Side-chain swaps in a nanobody against a nucleotidyltransferase domain-containing protein

The target was a nucleotidyltransferase domain-containing protein from Actinomycetota.

Target sequence: MTTPADAVARRLRERDELIRQVRRWSNGLDAALKVRDVVVFGSVARGDFHAASDVDVLVVALCLPDHPHERLAALGDYPARVEPVVWTAAEYAAQLARSNPIALEVQHDGVWLLGEPPLGNRG

Starting nanobody binder, numbered sequentially rather than by an antibody scheme: QVQLQESGGGLVQAGGSLRLSCAASGRTSGIDIMAWFRQTPGKEREFVAAISLALGNKLYADSVKGRLTISRGNAKNTVSLQMNVLKPDDTAVYYCAAVADIRGKQIVYWGQGTQVTVSS

A model of the two together, with the target as the first chain:
């Protein structure tokens, strides 16, 4: 007699653990990057993830290398399931203005571990 | 041996707000998640929102995102559901649920329900 709440409970416990892993990782990010925002998005943020889902994370920082490959290296080691997107603050603003799907999803469903949505975004 | 008591239901005009509360009492050790479900006559009980009591992380049904907010209450094993911009479609009996994990087994406790009626 367990139907409606069992699946919700399992999903919430799994989501909690994934978010906790991201928070632990983000606390160790290099201070030289001047990370402004860390936001979980995608299926984990929405709650419709499954056991094999990646954890999509947006990192917005002020001090990043120009080349995208170097940006990922600048994050150091990150959990195997984390799929980082790394933008400068200027790039994040530009992607919001272009209605980029990631930027919109961050505004709508994002779990903000650091920072907060910019004023004027419909979020 | 766990009792859930919902409160805060009632009649409200469309666009209005209500705040539901639920408190668990009795042998509450092991309760780590509390949730709200709702049911209209002739339909299946529908998930609304859930919250982990330790971390405060939340899940919502798509139909209520942005309008309903679940939060932990000040008292232990207490949750509330803030319901804003209510629509006639939100009319239902709202049930509180508490989920305990005891030695790996999930036990679900249900409240008796509180009626929410939204008039147009």
């Amino acid at each position: 007699m367990t139907t409606p709440a069992d699946a919700v409970a399992r999903r919430l416990r799994e989501r909690d653990e994934l978010i906790r892993q991201v928070r632990r990782w983000s606390n160790g990010l290099d201070a030289a990057l001047k990370v402004r925002d860390v936001v979980v998005f995608g299926s984990v943020a929405r709650g419709d993830f499954h056991a094999a889902s990646d954890v999509d994370v947006l990192v917005v920082a002020l001090c990043l290398p120009d080349h995208p490959h170097e940006r990922l290296a600048a994050l150091g080691d990150y959990p195997a399931r984390v799929e980082p997107v790394v933008w400068t603050a200027a790039e994040y603003a530009a992607q919001l203005a272009r209605s980029n799907p990631i930027a919109l999803e961050v505004q709508h469903d994002g779990v903000w571990l650091l920072g907060e949505p910019p004023l004027g975004n419909r979020g | 041996q766990v009792q859930l008591q919902e409160s805060g239901g009632g009649l409200v005009q469309a666009g209005g707000s209500l705040r539901l509360s639920c408190a668990a009492s009795g042998r509450t050790s092991g309760i780590d998640i509390m949730a709200w479900f709702r049911q209209t006559p002739g339909k299946e009980r529908e998930f609304v929102a859930a919250i982990s009591l330790a971390l405060g992380n939340k899940l919502y049904a798509d139909s209520v995102k942005g309008r309903l907010t679940i939060s932990r209450g000040n008292a232990k094993n207490t949750v509330s559901l803030q319901m804003n911009v209510l629509k006639p479609d939100d009319t239902a009996v709202y049930y509180c649920a508490a989920v305990a994990d005891i030695r790996g087994k999930q036990i679900v406790y249900w409240g008796q329900g509180t009626q929410v009626t939204v008039s147009s």

All structures and effects on binding described here were computed, not measured.

Step 1. Asparagine in place of the binder's Asp32, with aspartate in place of Asn57, pushed predicted binding downward. Asp32, in CDR1, had formed a salt bridge with target Arg13, and Asn57, in CDR2, had hydrogen-bonded to target Asp16. The variant could not be placed reliably, but removing one charge pair and setting an acid beside another acid were both plausible costs. The starting design remained the baseline.

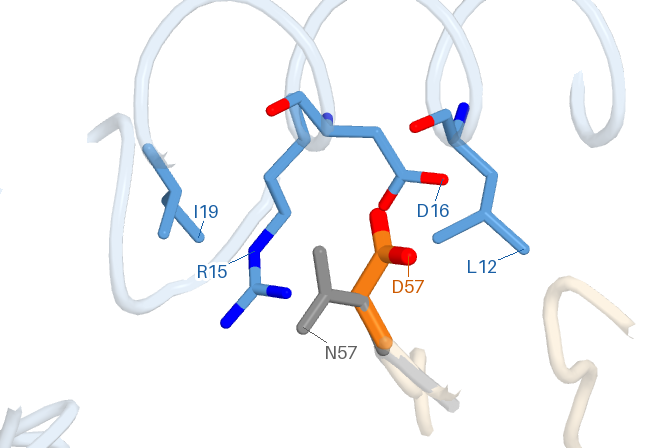
Aspartate in place of binder Asn57, overlaid on the earlier pose, with the old side chain gray, the new one orange and target Leu12, Arg15, Asp16 and Ile19 blue. Dashes in these pictures mark polar contacts in a single prediction; the description keeps to bonds found in a majority of the models.

Step 2. Phenylalanine in place of Leu55, applied to the binder's CDR2, yielded predicted binding about equal to the baseline's. The ring lay against target Asp16 and Arg20, as leucine had, so its larger surface found no new partner. Leucine stayed.

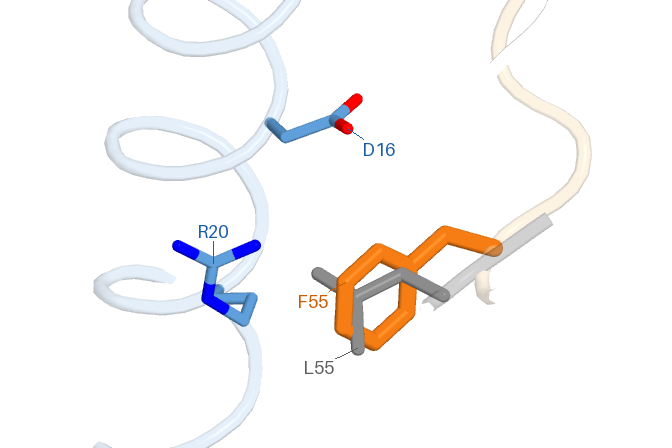
Phenylalanine in place of binder Leu55, with target Asp16 and Arg20.

Step 3. In this model, glutamate in place of Ala54 appeared to leave the binder no better or worse at binding. This CDR2 alanine had made no lasting contact, whereas glutamate formed a salt bridge with target Arg20. The attraction may only have repaid the cost of drawing two charges away from water. The swap was not adopted.

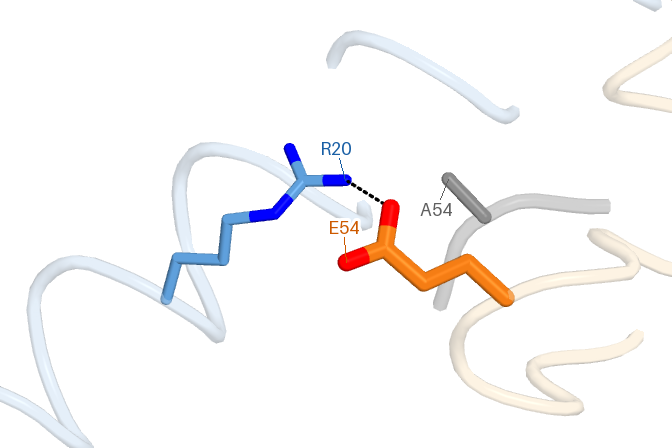
Glutamate in place of binder Ala54, with target Arg20.

Step 4. With threonine in place of the binder's Gln106, in CDR3, computed affinity seemed about the same as the baseline's. The shorter side chain still touched target Asp6 and hydrogen-bonded to target Arg13, although the bond to the Asp6 backbone disappeared. A smaller polar residue apparently sufficed, but glutamine was retained.

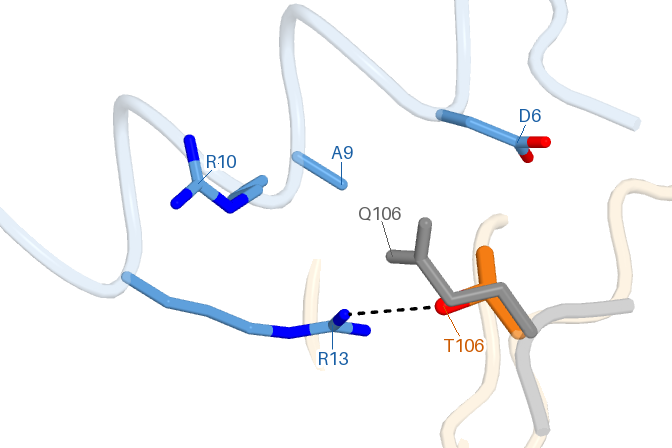
Threonine in place of binder Gln106, with target Asp6, Ala9, Arg10 and Arg13.

Step 5. Once the binder carried tyrosine in place of Leu55 and aspartate in place of Leu59, binding was expected to decrease. In the baseline's CDR2, Leu55 had rested on target Asp16 and Arg20, and Leu59 on target Arg11 and Leu12. No dependable pose emerged. A charged group would be a poor neighbor for the target's nonpolar Leu12, but either swap could have been responsible, and both were dropped.

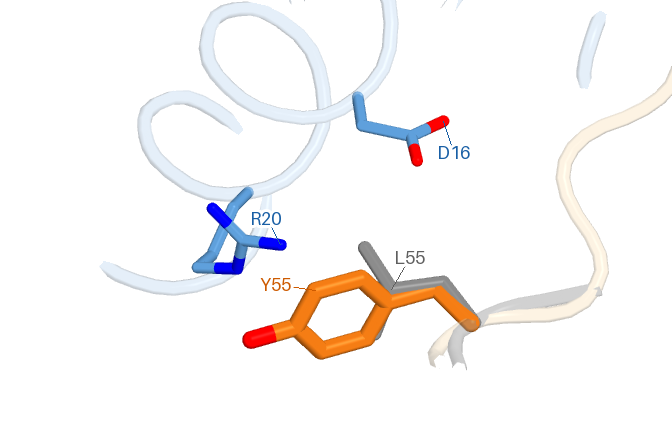
Tyrosine in place of binder Leu55, overlaid on the earlier pose, with target Asp16 and Arg20.

Step 6. Tyrosine in place of the binder's Asp32, with isoleucine in place of Leu59, moved predicted binding down. The variant's position on the target was uncertain. Tyrosine lacked the charge for the salt bridge to target Arg13, while isoleucine, branched nearer the backbone, may have fitted target Arg11 and Leu12 less well. Neither was kept.

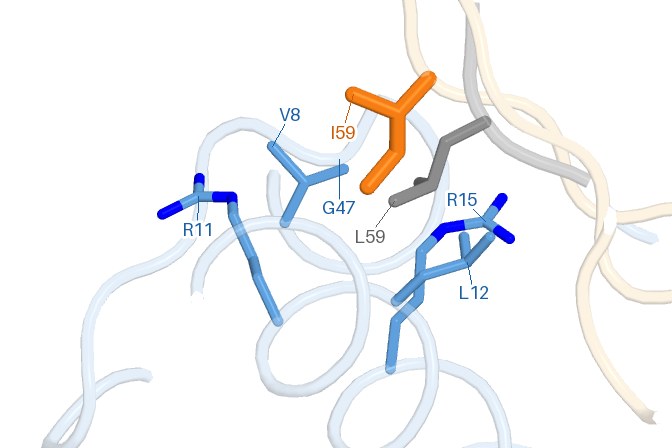
Isoleucine in place of binder Leu59, with target Val8, Arg11, Leu12, Arg15 and Gly47.

Step 7. Threonine in place of Lys58, applied to the binder's CDR2, gave a design predicted to bind much like the baseline. Lys58 had reached target Arg15 through a backbone hydrogen bond, whereas threonine only grazed target Leu12 and Arg15. The lysine side chain thus seemed to contribute little, and the baseline stood.

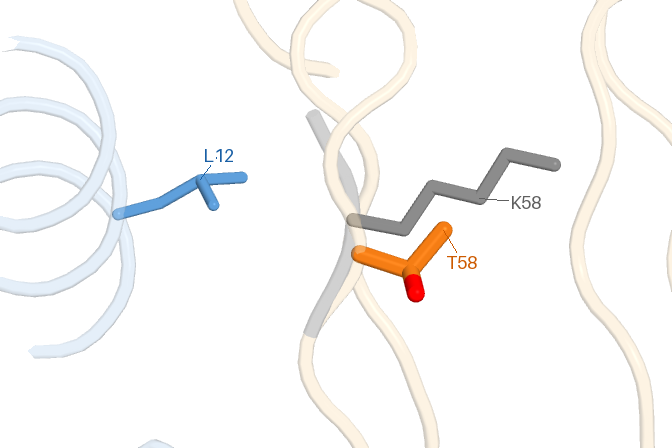
Threonine in place of binder Lys58, with target Leu12.

Step 8. As modelled, tyrosine in place of Asp32 and lysine in place of Leu55 appeared to leave the binder worse at binding. No trustworthy pose was available to show why. The first swap removed the acid paired with target Arg13, and the second put a positive charge where leucine had met target Asp16 and Arg20. Either could have hurt, and both were discarded.

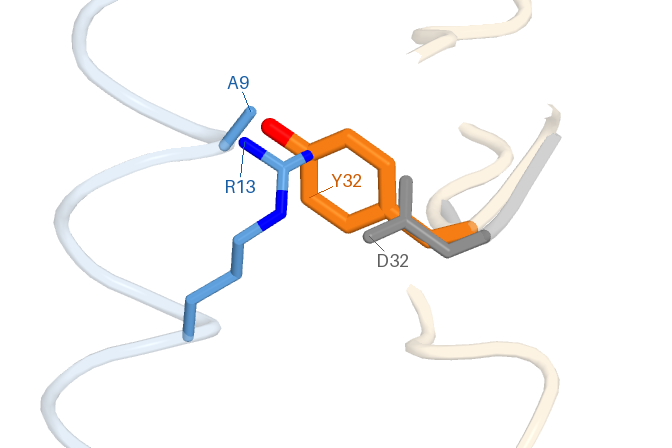
Tyrosine in place of binder Asp32, overlaid on the earlier pose, with target Ala9 and Arg13.

Step 9. With glutamate in place of the binder's Ala54 and leucine in place of Asn57, predicted affinity was higher than the baseline's. Glu54 again paired with target Arg20. Position 57 gave up its hydrogen bond to target Asp16 and settled against target Arg15, Ile19 and Val111, the last two being natural partners for leucine. Since glutamate alone had changed little in step 3, the gain probably came from leucine or from the combination. This variant became the baseline.

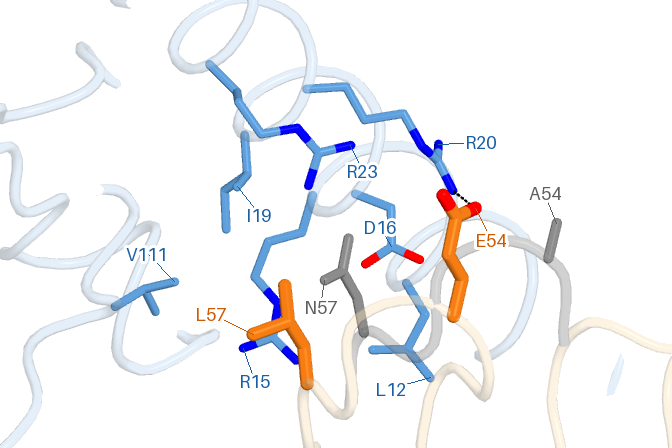
Leucine in place of binder Asn57 and glutamate in place of Ala54, with target residues including Arg15, Asp16, Ile19, Arg20 and Val111.

Step 10. Once phenylalanine stood in place of the binder's Ser52 and glutamate in place of Gln106, binding was expected to fall far below the baseline. Ser52, in CDR2, had hydrogen-bonded to target Asp16, and Gln106 to target Asp6 and Arg13. The variant found no convincing pose. A bulky ring could not replace serine's hydroxyl, and glutamate may have repelled target Asp6, but their effects were not separated. Both were rejected.

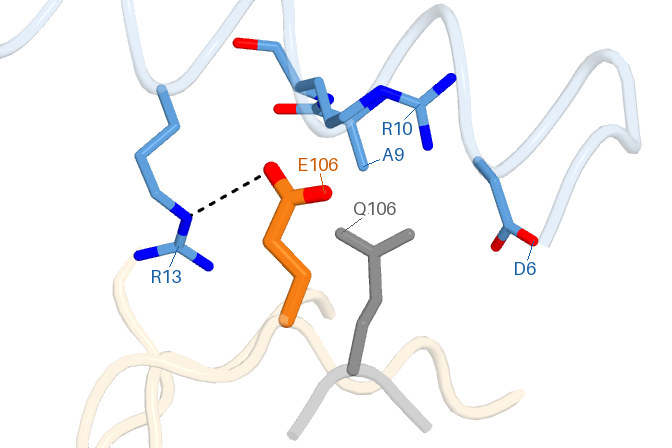
Glutamate in place of binder Gln106, with target Asp6, Ala9, Arg10 and Arg13.

Step 11. Phenylalanine in place of the binder's Leu55 pushed predicted binding upward. In this baseline leucine had leaned only on target Asp16, whereas the ring also reached target Ile19, Arg20, Arg23, Val111 and Leu113. Other contacts shifted, with binder Leu57 leaving Val111 and binder Glu54 approaching the like-charged Asp16. The same swap had been neutral in step 2, suggesting that the changes at binder positions 54 and 57 let the ring use this wider surface. Phe55 was carried forward.

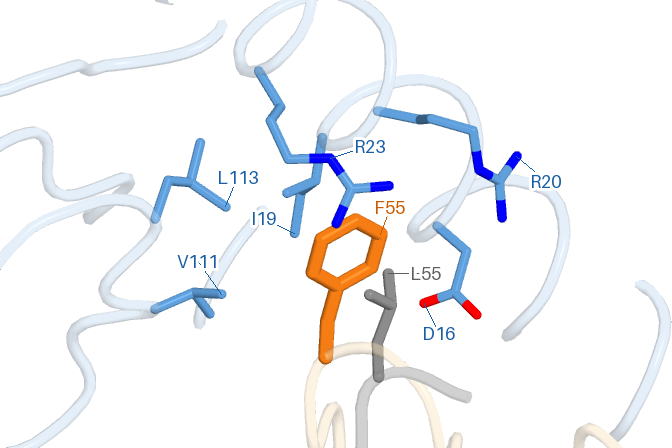
Phenylalanine in place of binder Leu55, with target Asp16, Ile19, Arg20, Arg23, Val111 and Leu113.

Step 12. Leucine in place of Val99, applied to the binder's CDR3, yielded tighter predicted binding. Valine had only brushed target Ala9 and Arg13, while the longer leucine sat against Ala9, perhaps closing a small nonpolar gap. Binder Leu59 also gained contact with target Leu12, though binder Val108 eased away from target Ala5. Leu99 joined the baseline.

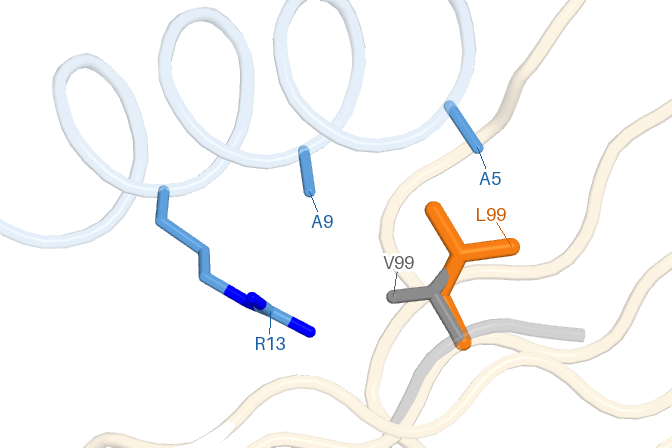
Leucine in place of binder Val99, with target Ala5, Ala9 and Arg13.

Step 13. In this model, glutamate in place of the binder's Val108, in CDR3, appeared to leave binding about unchanged. Valine had scarcely reached target Ala5. Glutamate hydrogen-bonded to target Thr3 but lay near the negative charge of target Asp6, and binder Lys58 and Leu99 lost their respective contacts with target Arg15 and Ala9. Gains and losses may have cancelled, and valine stayed.

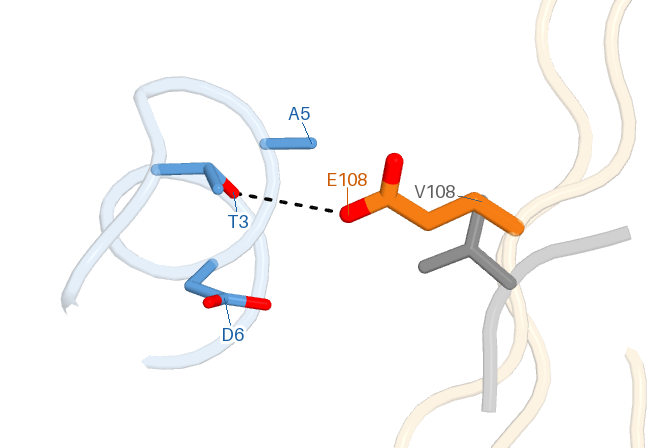
Glutamate in place of binder Val108, with target Thr3, Ala5 and Asp6.

Step 14. With asparagine in place of the binder's Ile51 and leucine in place of Phe55, computed affinity seemed lower than the baseline's. Position 51, in CDR2, made only glancing contact with target Leu12 either way. Leucine at 55 kept target Asp16 and Ile19 but lost Arg20, Arg23, Val111 and Leu113. That smaller footprint was the likelier cause, although a polar residue at 51 might have unsettled the binder itself. Neither swap was retained.

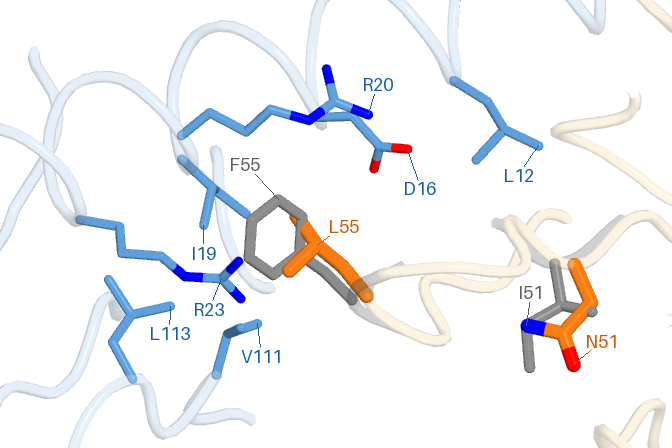
Leucine in place of binder Phe55 and asparagine in place of Ile51, with target Leu12, Asp16, Ile19, Arg20, Arg23, Val111 and Leu113.

Step 15. Once the binder had threonine in place of Gln106 and glutamate in place of Val108, binding was expected to stay roughly level. Threonine preserved hydrogen bonds to target Asp6 and Arg13, while glutamate bonded to target Thr3 and rested on Ala5. The binder's Lys58 and Leu99 contacts lapsed as in step 13, possibly offsetting these additions. The baseline was unchanged.

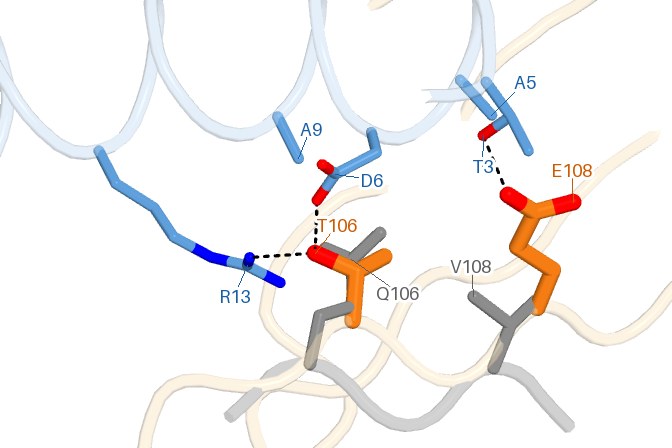
Threonine in place of binder Gln106 and glutamate in place of Val108, with target Thr3, Ala5, Asp6, Ala9 and Arg13.

Step 16. Threonine in place of the binder's Lys58, with glutamate in place of Val108, made essentially no difference to predicted binding. The backbone hydrogen bond to target Arg15 survived without lysine. Glutamate again met target Thr3 and Ala5, at the apparent price of nearing target Asp6, and binder Leu99 slipped off target Ala9. The pair was set aside.

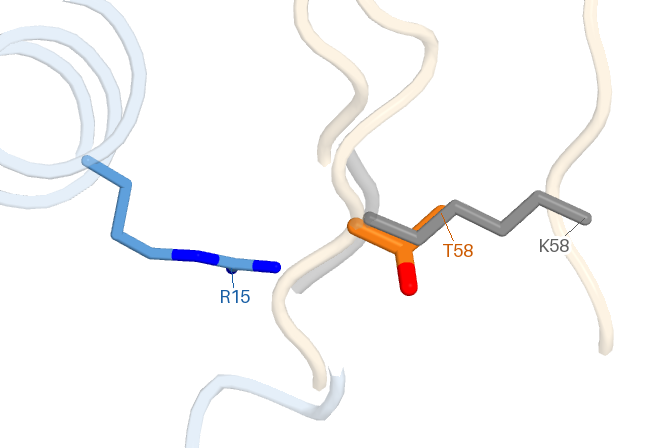
Threonine in place of binder Lys58, with target Arg15.

Step 17. Aspartate in place of Gly30 and glycine in place of Lys58, applied to this binder, yielded tighter predicted binding. Position 30, in CDR1, had no consistent target contact before or after, and position 58 kept its backbone bond to target Arg15. Binder Leu57 took over target Val111 from Phe55 while losing target Asp16 and Ile19. These contacts did not explain the gain, though a more negative binder might suit the arginine-rich site. Both swaps entered the baseline.

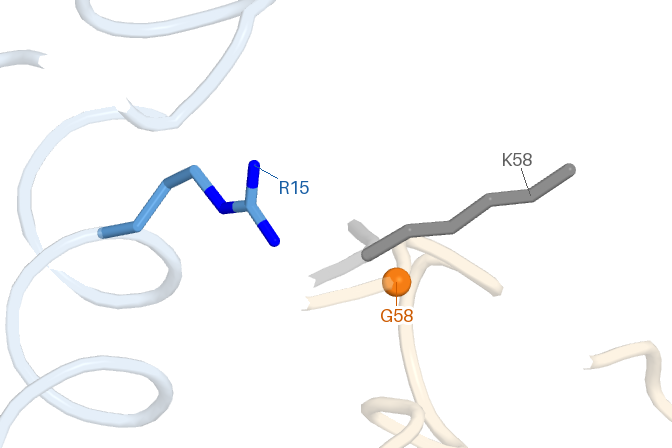
Glycine in place of binder Lys58, with target Arg15.

Step 18. As modelled, tyrosine in place of Phe55 appeared to leave the binder worse at binding. Tyrosine still touched target Asp16, Ile19 and Arg23 and added a hydrogen bond to Arg23, but it lost target Arg20 and Leu113. Accommodating the hydroxyl probably cost more packing than the new bond repaid. Phenylalanine stayed.

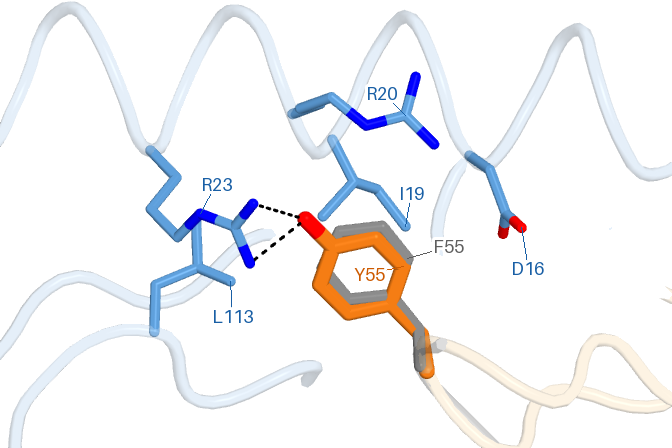
Tyrosine in place of binder Phe55, with target Asp16, Ile19, Arg20, Arg23 and Leu113.

The best design was the baseline from step 17, predicted to bind far better than the starting nanobody and modelled with a confident interface. Its new residues were Asp30, Glu54, Phe55, Leu57, Gly58 and Leu99.

Final sequence: QVQLQESGGGLVQAGGSLRLSCAASGRTSDIDIMAWFRQTPGKEREFVAAISLEFGLGLYADSVKGRLTISRGNAKNTVSLQMNVLKPDDTAVYYCAALADIRGKQIVYWGQGTQVTVSS

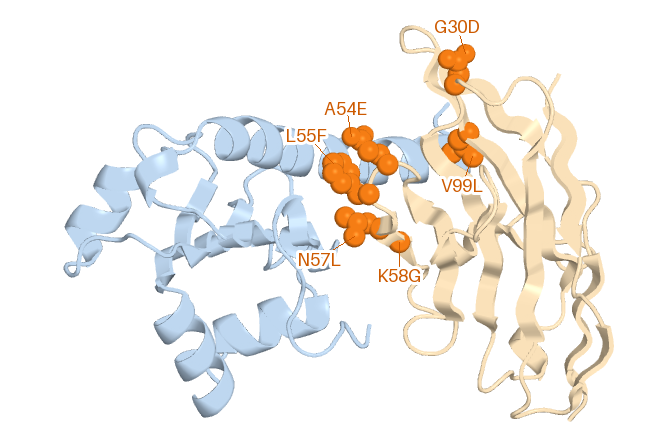
The final complex, with the target pale blue, the binder pale orange and side chains that differ from the start as orange spheres.

Overall, the predictions favored a binder that covered the nonpolar parts of the target's helical face, from Pro4 to Arg23, and gave its charged residues polar partners. In CDR2 they favored phenylalanine at 55 alongside Leu57 and Glu54. The two nonpolar side chains together reached target Ile19 and the strand residues Val111 and Leu113, while the acid paired with target Arg20 and Arg23. Leucine was preferred to valine at binder position 99, against target Ala9. Binder Ile33, Leu59 and the framework residues Phe37 and Phe47 completed the nonpolar cover between target Pro4 and Arg13.

The favored polar arrangement kept an acid at binder position 32 for target Arg13, a small hydrogen-bonding residue at 52 for target Asp16, and a neutral polar residue at 106 for target Asp6 and Arg13. Binder position 58 acted through a backbone bond, with glycine there favored in company with Asp30, while position 108 accepted valine or glutamate.

The predictions argued against leucine or tyrosine at binder position 55 once its neighbors were in place. Less firmly, because these swaps came only in pairs, they argued against removing the binder's Asp32, adding bulk at 52, or placing acids at 57, 59 or 106. An extra salt bridge or hydrogen bond did not by itself improve predicted binding, and the single swaps that did both enlarged a nonpolar side chain.